Designing a minibinder against ribosomal protein eL22

The binder covers a patch of the eukaryotic large ribosomal subunit protein eL22 that consists mostly of loops, where aromatic and aliphatic side chains lie among acidic and polar ones.

Target sequence: MPATPKATPAATEASAQPTKVAAPKGKKTTKVAQKKTLKFTIDCSQPVDDGILDPSSFEKFLHDKIKVAGKAGNLGDAVSVSRDKSKLTVTATTAFSKRYLKYLTKKYLKKHQLRDWLRVIAKTKGSYELKYFNIHDQEEQEDEE

The starting design, a helical minibinder of 79 residues: QEEEEEERKLTKEEERRLFLFLKNRFIKYYRRKLAGGGRLSREDRREQRRELREFFRKNPKYARFRKYERKFERTILPQ

Structure prediction before any mutation:
């Protein structure tokens, strides 16, 4: 029963976003929505303040691992990664999903042996936050696997 | 019957105290691991294990949660 993410790599969900912006409004709003900018954030303040996560290391990881047109590390104009203290923002005009950010974040946490202690939880529709697991959450974690 | 072997759930206050102990312990030794080039010293490994054992000895109301000890030890002592 391993919790295989049913969601494909976030690219599939990112593909669905253009259809949302294609809602016809204001006479063929399809033209207006063709270049929507998506912003996703992840708040890493707790582990950063505790000294176990380096936000610049995570920023570089995202820059190096995000794939655009099947190529990692070459973001061009389609994706940008920025940081304000402990909060990272991914801005994308191409196929990029909130779940893809979650996937990459979990990959980073696993690489740094933080995955067992930190979970990536949704805070708002466009954001995540890193929080510590607690005892109650430990029992619920089995349901994901 | 088998009901006597089922552990009661902690109150919220008990859960909070256990959580803070485990979290602060993890943070302390993870930071030492980073400072030591990605490894904990043999002395740090012994200290963290001793701290955990003493916590449960001094706080028997939490002893039933020793099943989480291995998870927390493994996180601090990755290869």
């Amino acid at each position: 029963m391993p919790a295989t993410p049913k969601a494909t790599p976030a690219a599939t969900e990112a593909s669905a976003q253009p259809t949302k912006v294609a809602a016809p409004k204001g006479k063929k709003t399809t033209k207006v929505a063709q270049k929507k900018t998506l912003k996703f954030t992840i708040d890493c303040s707790q582990p950063v303040d505790d000294g176990i996560l380096d936000p610049s290391s995570f920023e570089k990881f995202l820059h190096d691992k995000i794939k655009v047109a099947g190529k990692a590390g070459n973001l061009g104009d389609a994706v940008s990664v920025s940081r304000d203290k402990s909060k990272l923002t991914v801005t994308a005009t191409t196929a990029f999903s909130k779940r893809y950010l979650k996937y990459l974040t979990k990959k980073y946490l696993k690489k740094h042996q933080l995955r067992d202690w930190l979970r990536v939880i949704a805070k708002t529709k466009g954001s995540y936050e890193l929080k510590y697991f607690n005892i109650h959450d430990q029992e619920e974690q089995e349901d994901e696997e | 019957q088998e009901e006597e072997e089922e552990e009661r759930k902690l109150t919220k206050e008990e859960e909070r105290r256990l959580f803070l102990f485990l979290k602060n312990r993890f943070i302390k030794y993870y930071r030492r691991k980073l400072a030591g080039g990605g490894r904990l010293s043999r002395e740090d490994r012994r200290e963290q294990r001793r701290e955990l054992r003493e916590f449960f000895r001094k706080n028997p109301k939490y002893a039933r949660f020793r099943k989480y000890e291995r998870k927390f030890e493994r996180t601090i002592l990755p290869q």

All structures and outcomes here are computed, with a prediction standing in for an assay. Each trial alters the working design, meaning the best so far, and only improvements carry forward. Asp50, Gly51, Ile52 and all residues numbered above 100 belong to the target; the others named are the binder's.

In the binder's first helix, Phe26 rests against the target's Ile52, Leu114 and Trp117, while Leu34 grazes Gly51 and Ile52. If we introduce F26Y and L34I, does predicted binding go down? Yes, sharply, and no reliable bound arrangement emerges. Burying a hydroxyl among hydrophobic groups may be costly, but the two substitutions cannot be judged separately.

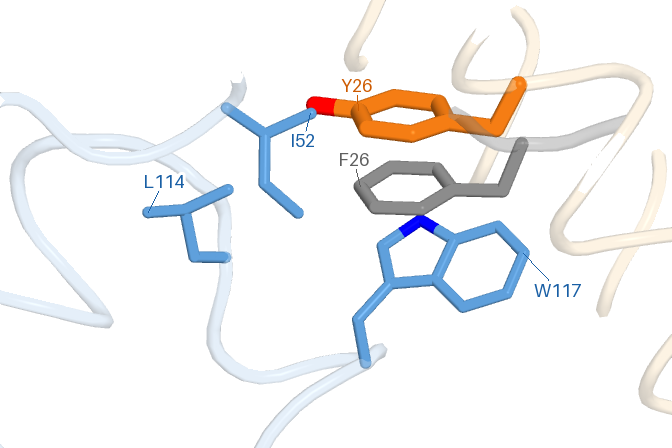
F26Y beside target Ile52, Leu114 and Trp117, with the old side chain gray, the new one orange and target residues blue. Only one of the repeated predictions is pictured each time, with dashes for its possible hydrogen bonds; some don't hold up in repeat predictions, and the text doesn't count them.

Lys23, also in the first helix, lies against the target's Tyr132. Were the binder to carry K23E, how would it fare? Likely far worse than the working design. The complex becomes uncertain, perhaps because the target's nearby Asp50 repels the new negative charge.

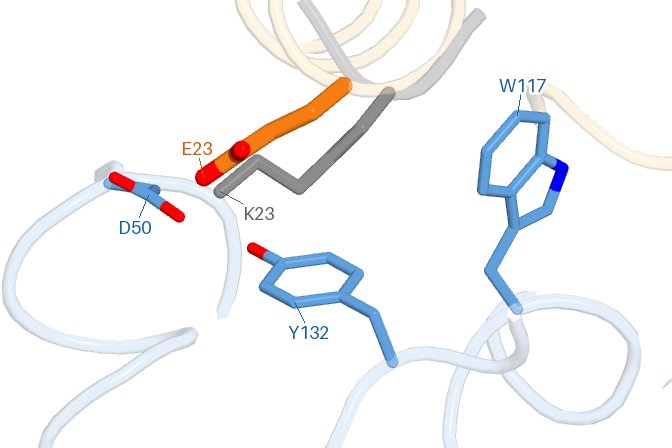
K23E laid onto the earlier pose, with target Asp50, Trp117 and Tyr132.

Phe26 meets Ile52, Leu114 and Trp117, and Phe65, in a binder loop, touches Ile135. Are F26L and F65Y together a help, a hindrance or neither? A large predicted help, and both enter the working design. Leu26 keeps Trp117, while Tyr65 keeps Ile135 and hydrogen bonds to Glu139. The binder shifts: Lys23 forms a salt bridge with Asp50, Leu22 reaches Phe133 and Tyr68 reaches Trp117, although Phe19 leaves Asn134 and Arg31 loses its bond to the Asp50 backbone. A smaller residue at 26 may let the helix settle better, though neither substitution is isolated.

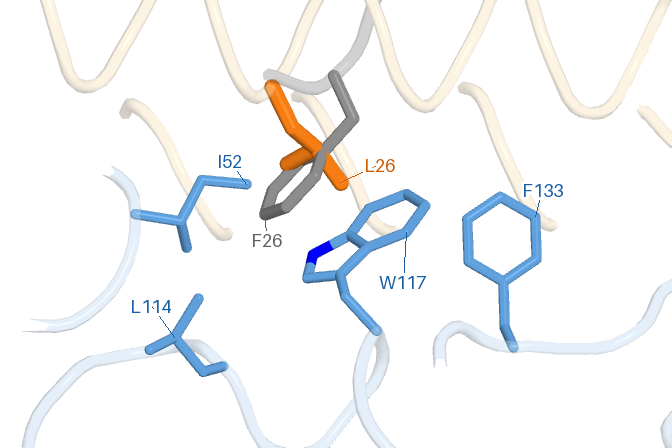
F26L with target Ile52, Leu114, Trp117 and Phe133.

Phe19, in the first helix, nestles against the target's Tyr132 and Phe133. Does F19Q help or harm? It harms predicted binding. Gln19 touches Phe133 and Ile135 and hydrogen bonds to their backbones, but loses Tyr132. The new bonds apparently do not repay the lost aromatic packing.

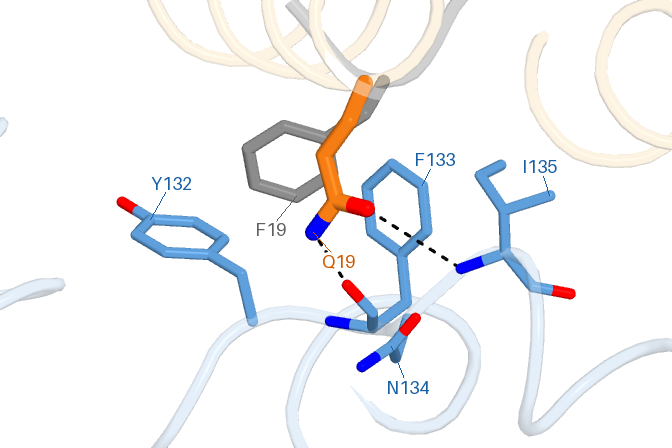
F19Q with target Tyr132, Phe133, Asn134 and Ile135.

In the third helix, Lys71 lies along the target's Asp116 and Trp117. Does K71M make the binder less effective? Yes, it is predicted to. Met71 keeps both neighbors and Leu26 gains Ile52, but Tyr68 leaves Trp117. A positive charge probably suits the acidic Asp116 better than a neutral chain does.

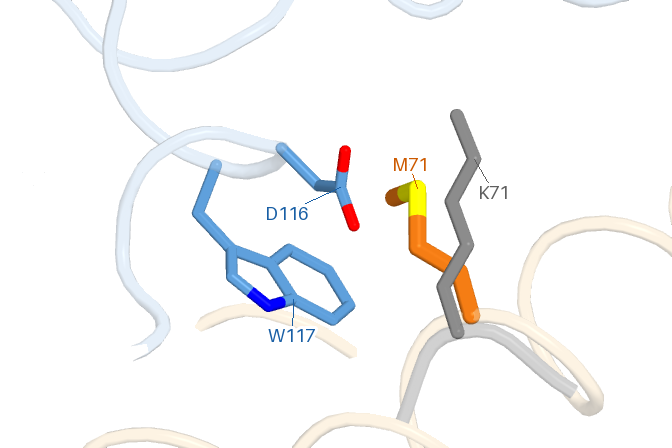
K71M with target Asp116 and Trp117.

Arg31 in the first helix only brushes Asp50, whereas Tyr68 in the third contacts Trp117, Phe133 and Ile135. Suppose R31H and Y68E were present: would this be a poorer binder? Yes, a far poorer one in the prediction. His31 bonds to the backbones of Asp50 and Gly51, but Glu68 merely skims Gln138, and Leu22 loses Phe133. Replacing a ring with a charge at a hydrophobic patch is the likelier cause, though unproven.

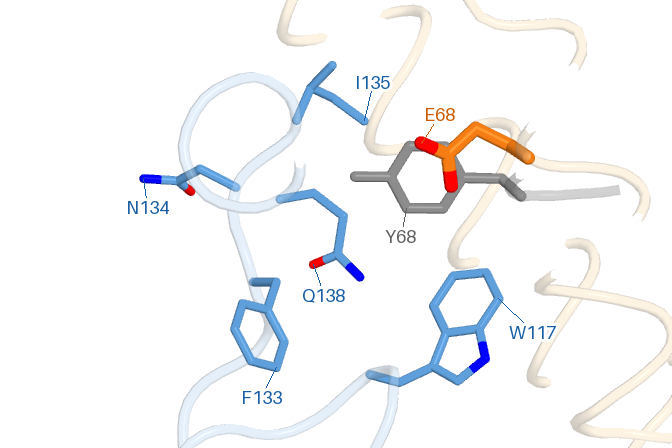
Y68E with target Trp117, Phe133, Ile135 and Gln138.

Tyr30, in the first helix, covers Ile52 and Leu114 and hydrogen bonds to the His112 backbone; Arg31 has its faint contact with Asp50. If we introduce Y30N and R31Y, does predicted binding drop? Yes, steeply. Asn30 hardly reaches Gly51 and Ile52, and Tyr31 finds no lasting partner. Asparagine seems too short and polar to replace the ring, though R31Y may contribute.

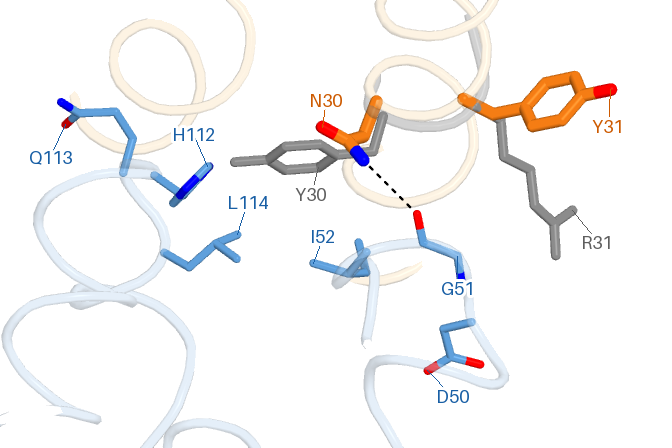
Y30N and R31Y with target Asp50, Ile52, His112 and Leu114.

Leu18, in the first helix, leans on the target's Ile135. How would a binder carrying L18P fare? Likely far worse. Pro18 makes no stable contact, the binder shifts, and Leu22 and Tyr68 lose Phe133 and Ile135 respectively, although Lys71 gains a salt bridge to Asp116. Proline lacks a backbone amide hydrogen and probably distorts the helix.

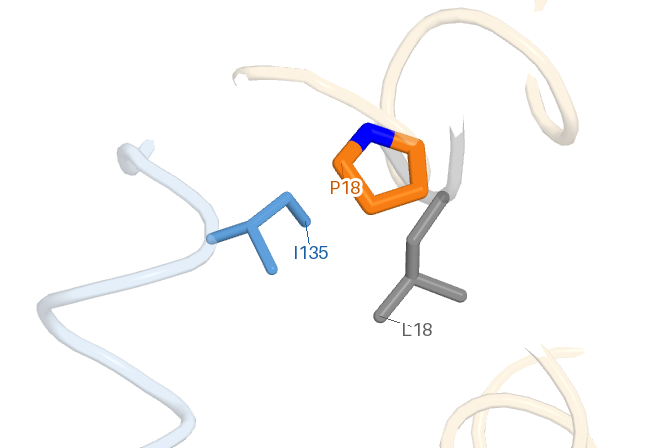
L18P with target Ile135.

Lys23 pairs with Asp50 and touches Tyr132, while Leu26 sits on Trp117. What is the verdict on K23R with L26T? A severe predicted hindrance, leaving no dependable placement on the target. Arginine keeps the charge but changes the shape, and threonine is more polar and less suited to helices than leucine; either could be responsible.

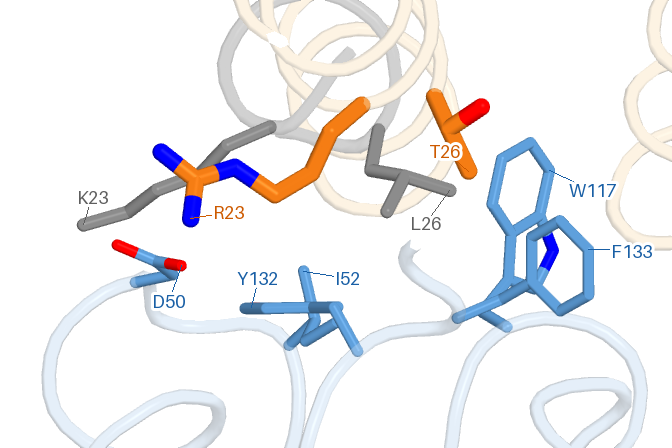
K23R and L26T with target Asp50, Trp117 and Tyr132.

Tyr30 spans Ile52, Leu114 and His112, with Arg31 at the edge of Asp50. Do Y30E and R31Y help or harm? They greatly harm predicted binding, and the binder's position becomes unclear. A carboxylate probably suits the hydrophobic pair poorly, although R31Y again clouds the attribution.

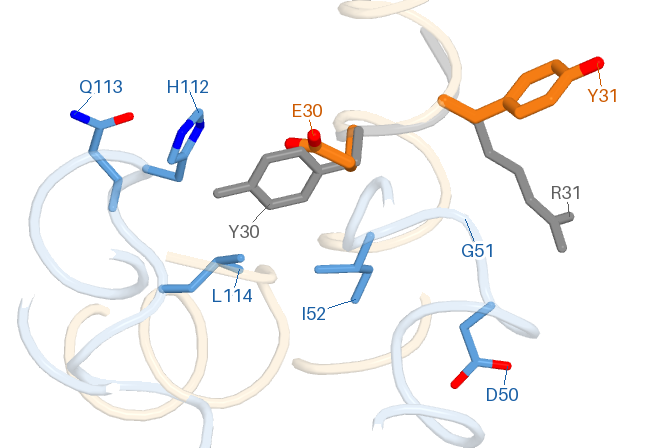
Y30E and R31Y laid onto the earlier pose, with target Asp50, Ile52, His112 and Leu114.

Glu15, in the first helix, touches Ile135 and hydrogen bonds to His136; Leu26 contacts Trp117. Do E15R and L26F render the binder less effective? Yes, much less, by prediction. Arg15 touches His136 without the bond. Phe26 regains Ile52 and Leu114, but the binder moves and the salt bridge from Lys23 to Asp50 breaks. This fits the idea that a ring at 26 seats the helix less well, though E15R may share the blame.

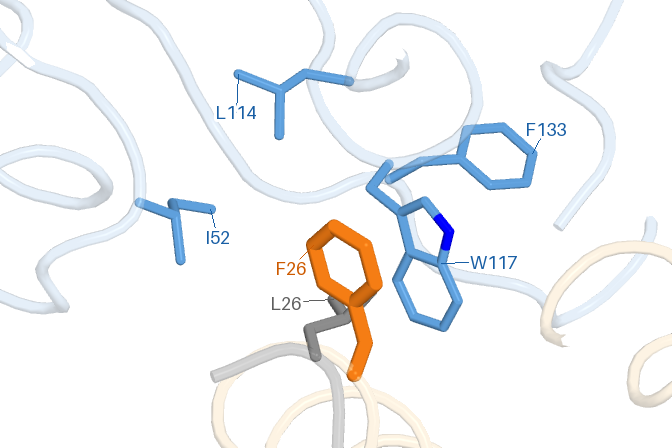
L26F with target Ile52, Leu114, Trp117 and Phe133.

Suppose Y30P alone replaced the tyrosine that meets Ile52, Leu114 and His112. Would the binder be poorer? Yes, it is expected to be far poorer, with no trustworthy complex. Proline removes the ring and its hydroxyl and may also bend the helix.

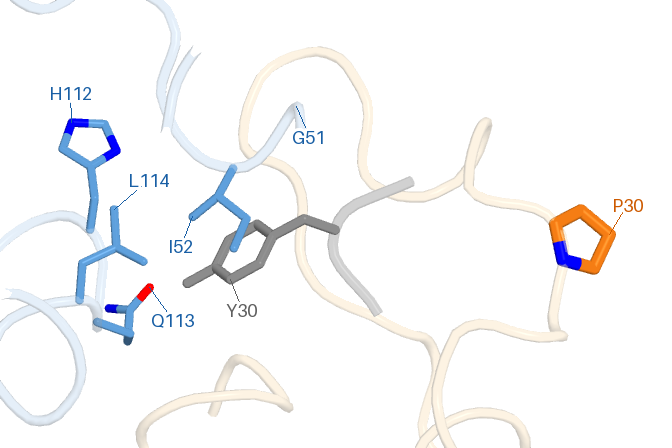
Y30P laid onto the earlier pose, with target Ile52, His112 and Leu114.

Ile27 touches Asp50 and Ile52, one helical turn from Tyr30 and its bond to His112. If we introduce I27F and Y30F, does predicted binding fall? Yes, a long way, and the binder cannot be placed with confidence. Crowding at 27, the missing hydroxyl at 30, or both could explain it.

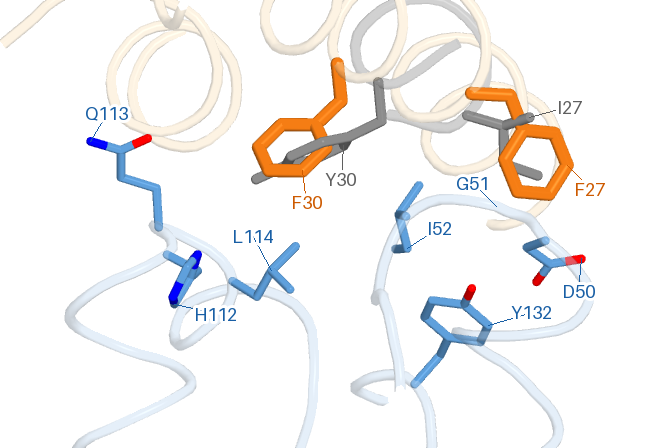
I27F and Y30F with target Asp50, Ile52, His112 and Leu114.

Were L18G to remove the side chain resting on the target's Ile135, how would the binder fare? Likely worse. Gly18 scarcely reaches Ile135, Lys23 loses its salt bridge and Lys71 leaves Trp117. Lost packing and a more flexible helix are both plausible causes.

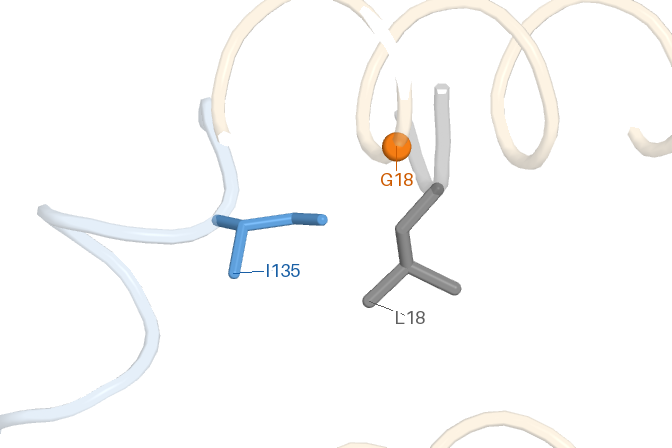
L18G with target Ile135.

Lys23 offers its charge to Asp50 and its chain to Tyr132. Is K23W a help, a hindrance or neither? A major predicted hindrance, with no convincing bound structure. Tryptophan cannot form the salt bridge and may be too bulky here.

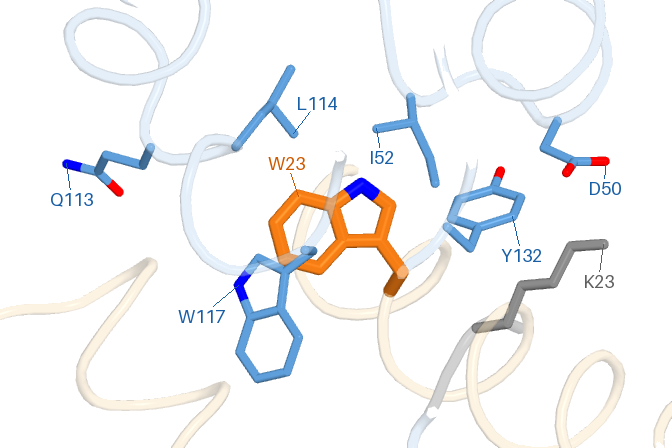
K23W with target Asp50, Ile52, Trp117 and Tyr132.

Lys33, late in the first helix, only just reaches the target's Gln113. Does K33R help or harm? It helps predicted binding and joins the working design. Arg33 hydrogen bonds to Gln113 and Arg31 regains the Asp50 backbone, while Ile27 loses Ile52. Arginine's longer reach and additional hydrogen bond donors probably suit this polar edge.

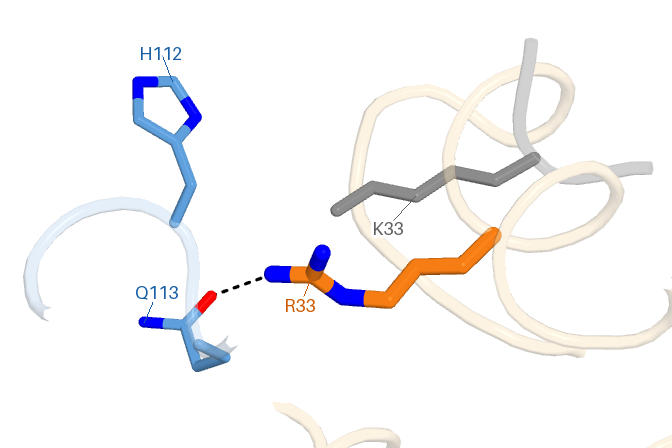
K33R with target His112 and Gln113.

Phe19 now contacts Tyr132, Phe133 and Ile135. Does F19Q make this updated binder less effective? Yes, the prediction is again worse. Gln19 bonds to the backbones of Phe133 and Ile135 but packs only against Phe133, further suggesting that this site prefers a hydrophobic ring.

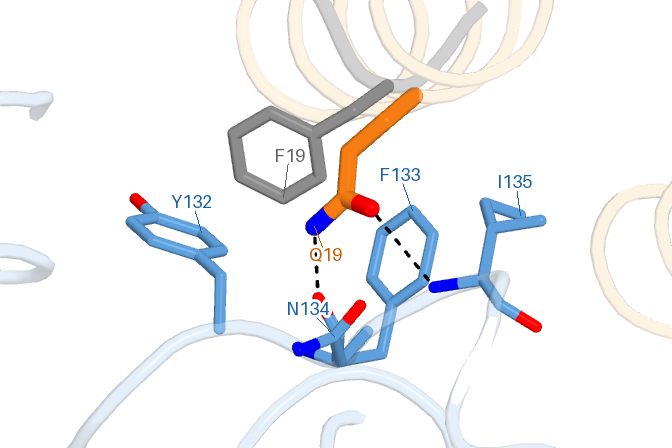
F19Q with target Tyr132, Phe133, Asn134 and Ile135.

Leu26 now touches both Trp117 and Tyr132. With L26V present, would the binder be poorer? No, it is predicted to be about as good, and leucine stays. Val26 keeps Trp117 but not Tyr132, and Ile27 recovers Ile52. A compact hydrophobic residue appears sufficient.

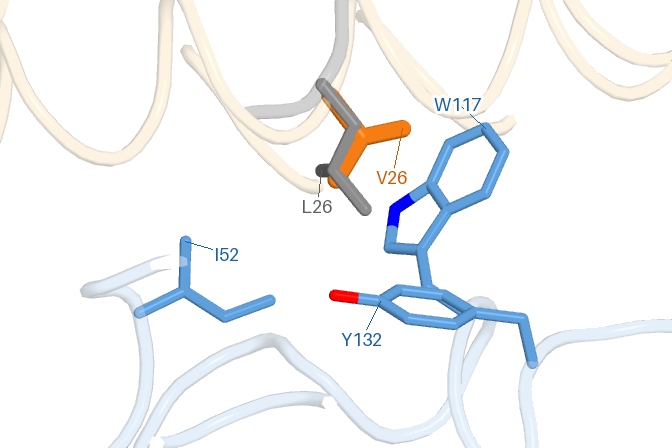
L26V with target Ile52, Trp117 and Tyr132.

Tyr30 still covers Ile52 and Leu114 and bonds to the His112 backbone. If we introduce Y30L, does predicted binding go down? Yes, it drops. Leu30 retains only Ile52. Arg33 picks up the His112 backbone, and Ile27 and Leu34 meet Ile52, but these gains seem not to replace tyrosine's combination of breadth and hydrogen bonding.

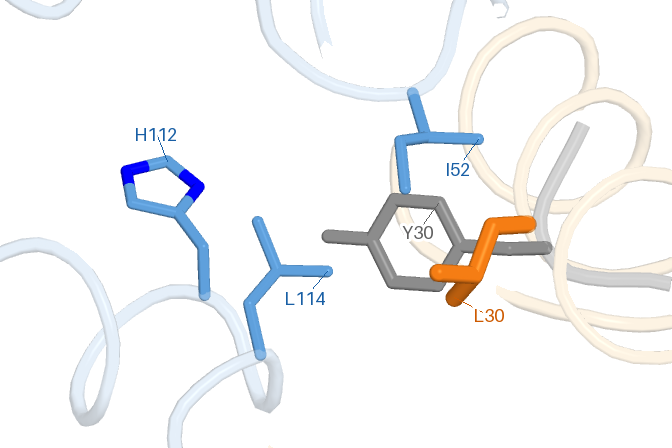
Y30L with target Ile52, His112 and Leu114.

The best design overall carries F26L, K33R and F65Y. It is predicted to bind far better than the start, with a confidently modelled interface.

Final sequence: QEEEEEERKLTKEEERRLFLFLKNRLIKYYRRRLAGGGRLSREDRREQRRELREFFRKNPKYARYRKYERKFERTILPQ

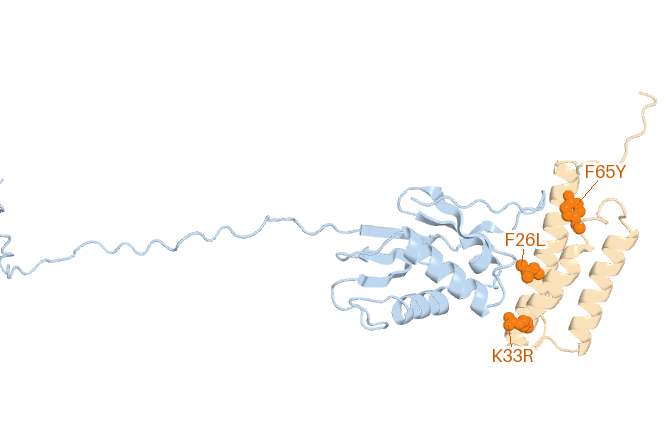
The final complex, with the target pale blue, the binder pale orange and the side chains that differ from the start as orange spheres.

The predictions favor a binder that covers the target's Trp117, Tyr132, Phe133 and Ile135 with hydrophobic side chains: leucines at 18 and 22, rings at 19, 65, 68 and 72, and a compact leucine or valine at 26. Of these, Leu22 and Phe72 are supported by contacts alone, and positions 65 and 68 are tested only in pairs of substitutions. At 30, tyrosine is preferred, covering Ile52 and Leu114 while bonding to the His112 backbone.

Around that core, the predictions favor Lys23 by Asp50, Lys71 by Asp116 and Arg33 by Gln113. They argue against proline or glycine at the first-helix positions where these are tried, an acidic or bulky aromatic residue at 23, and trading aromatic packing for polar side chains, even ones that add hydrogen bonds.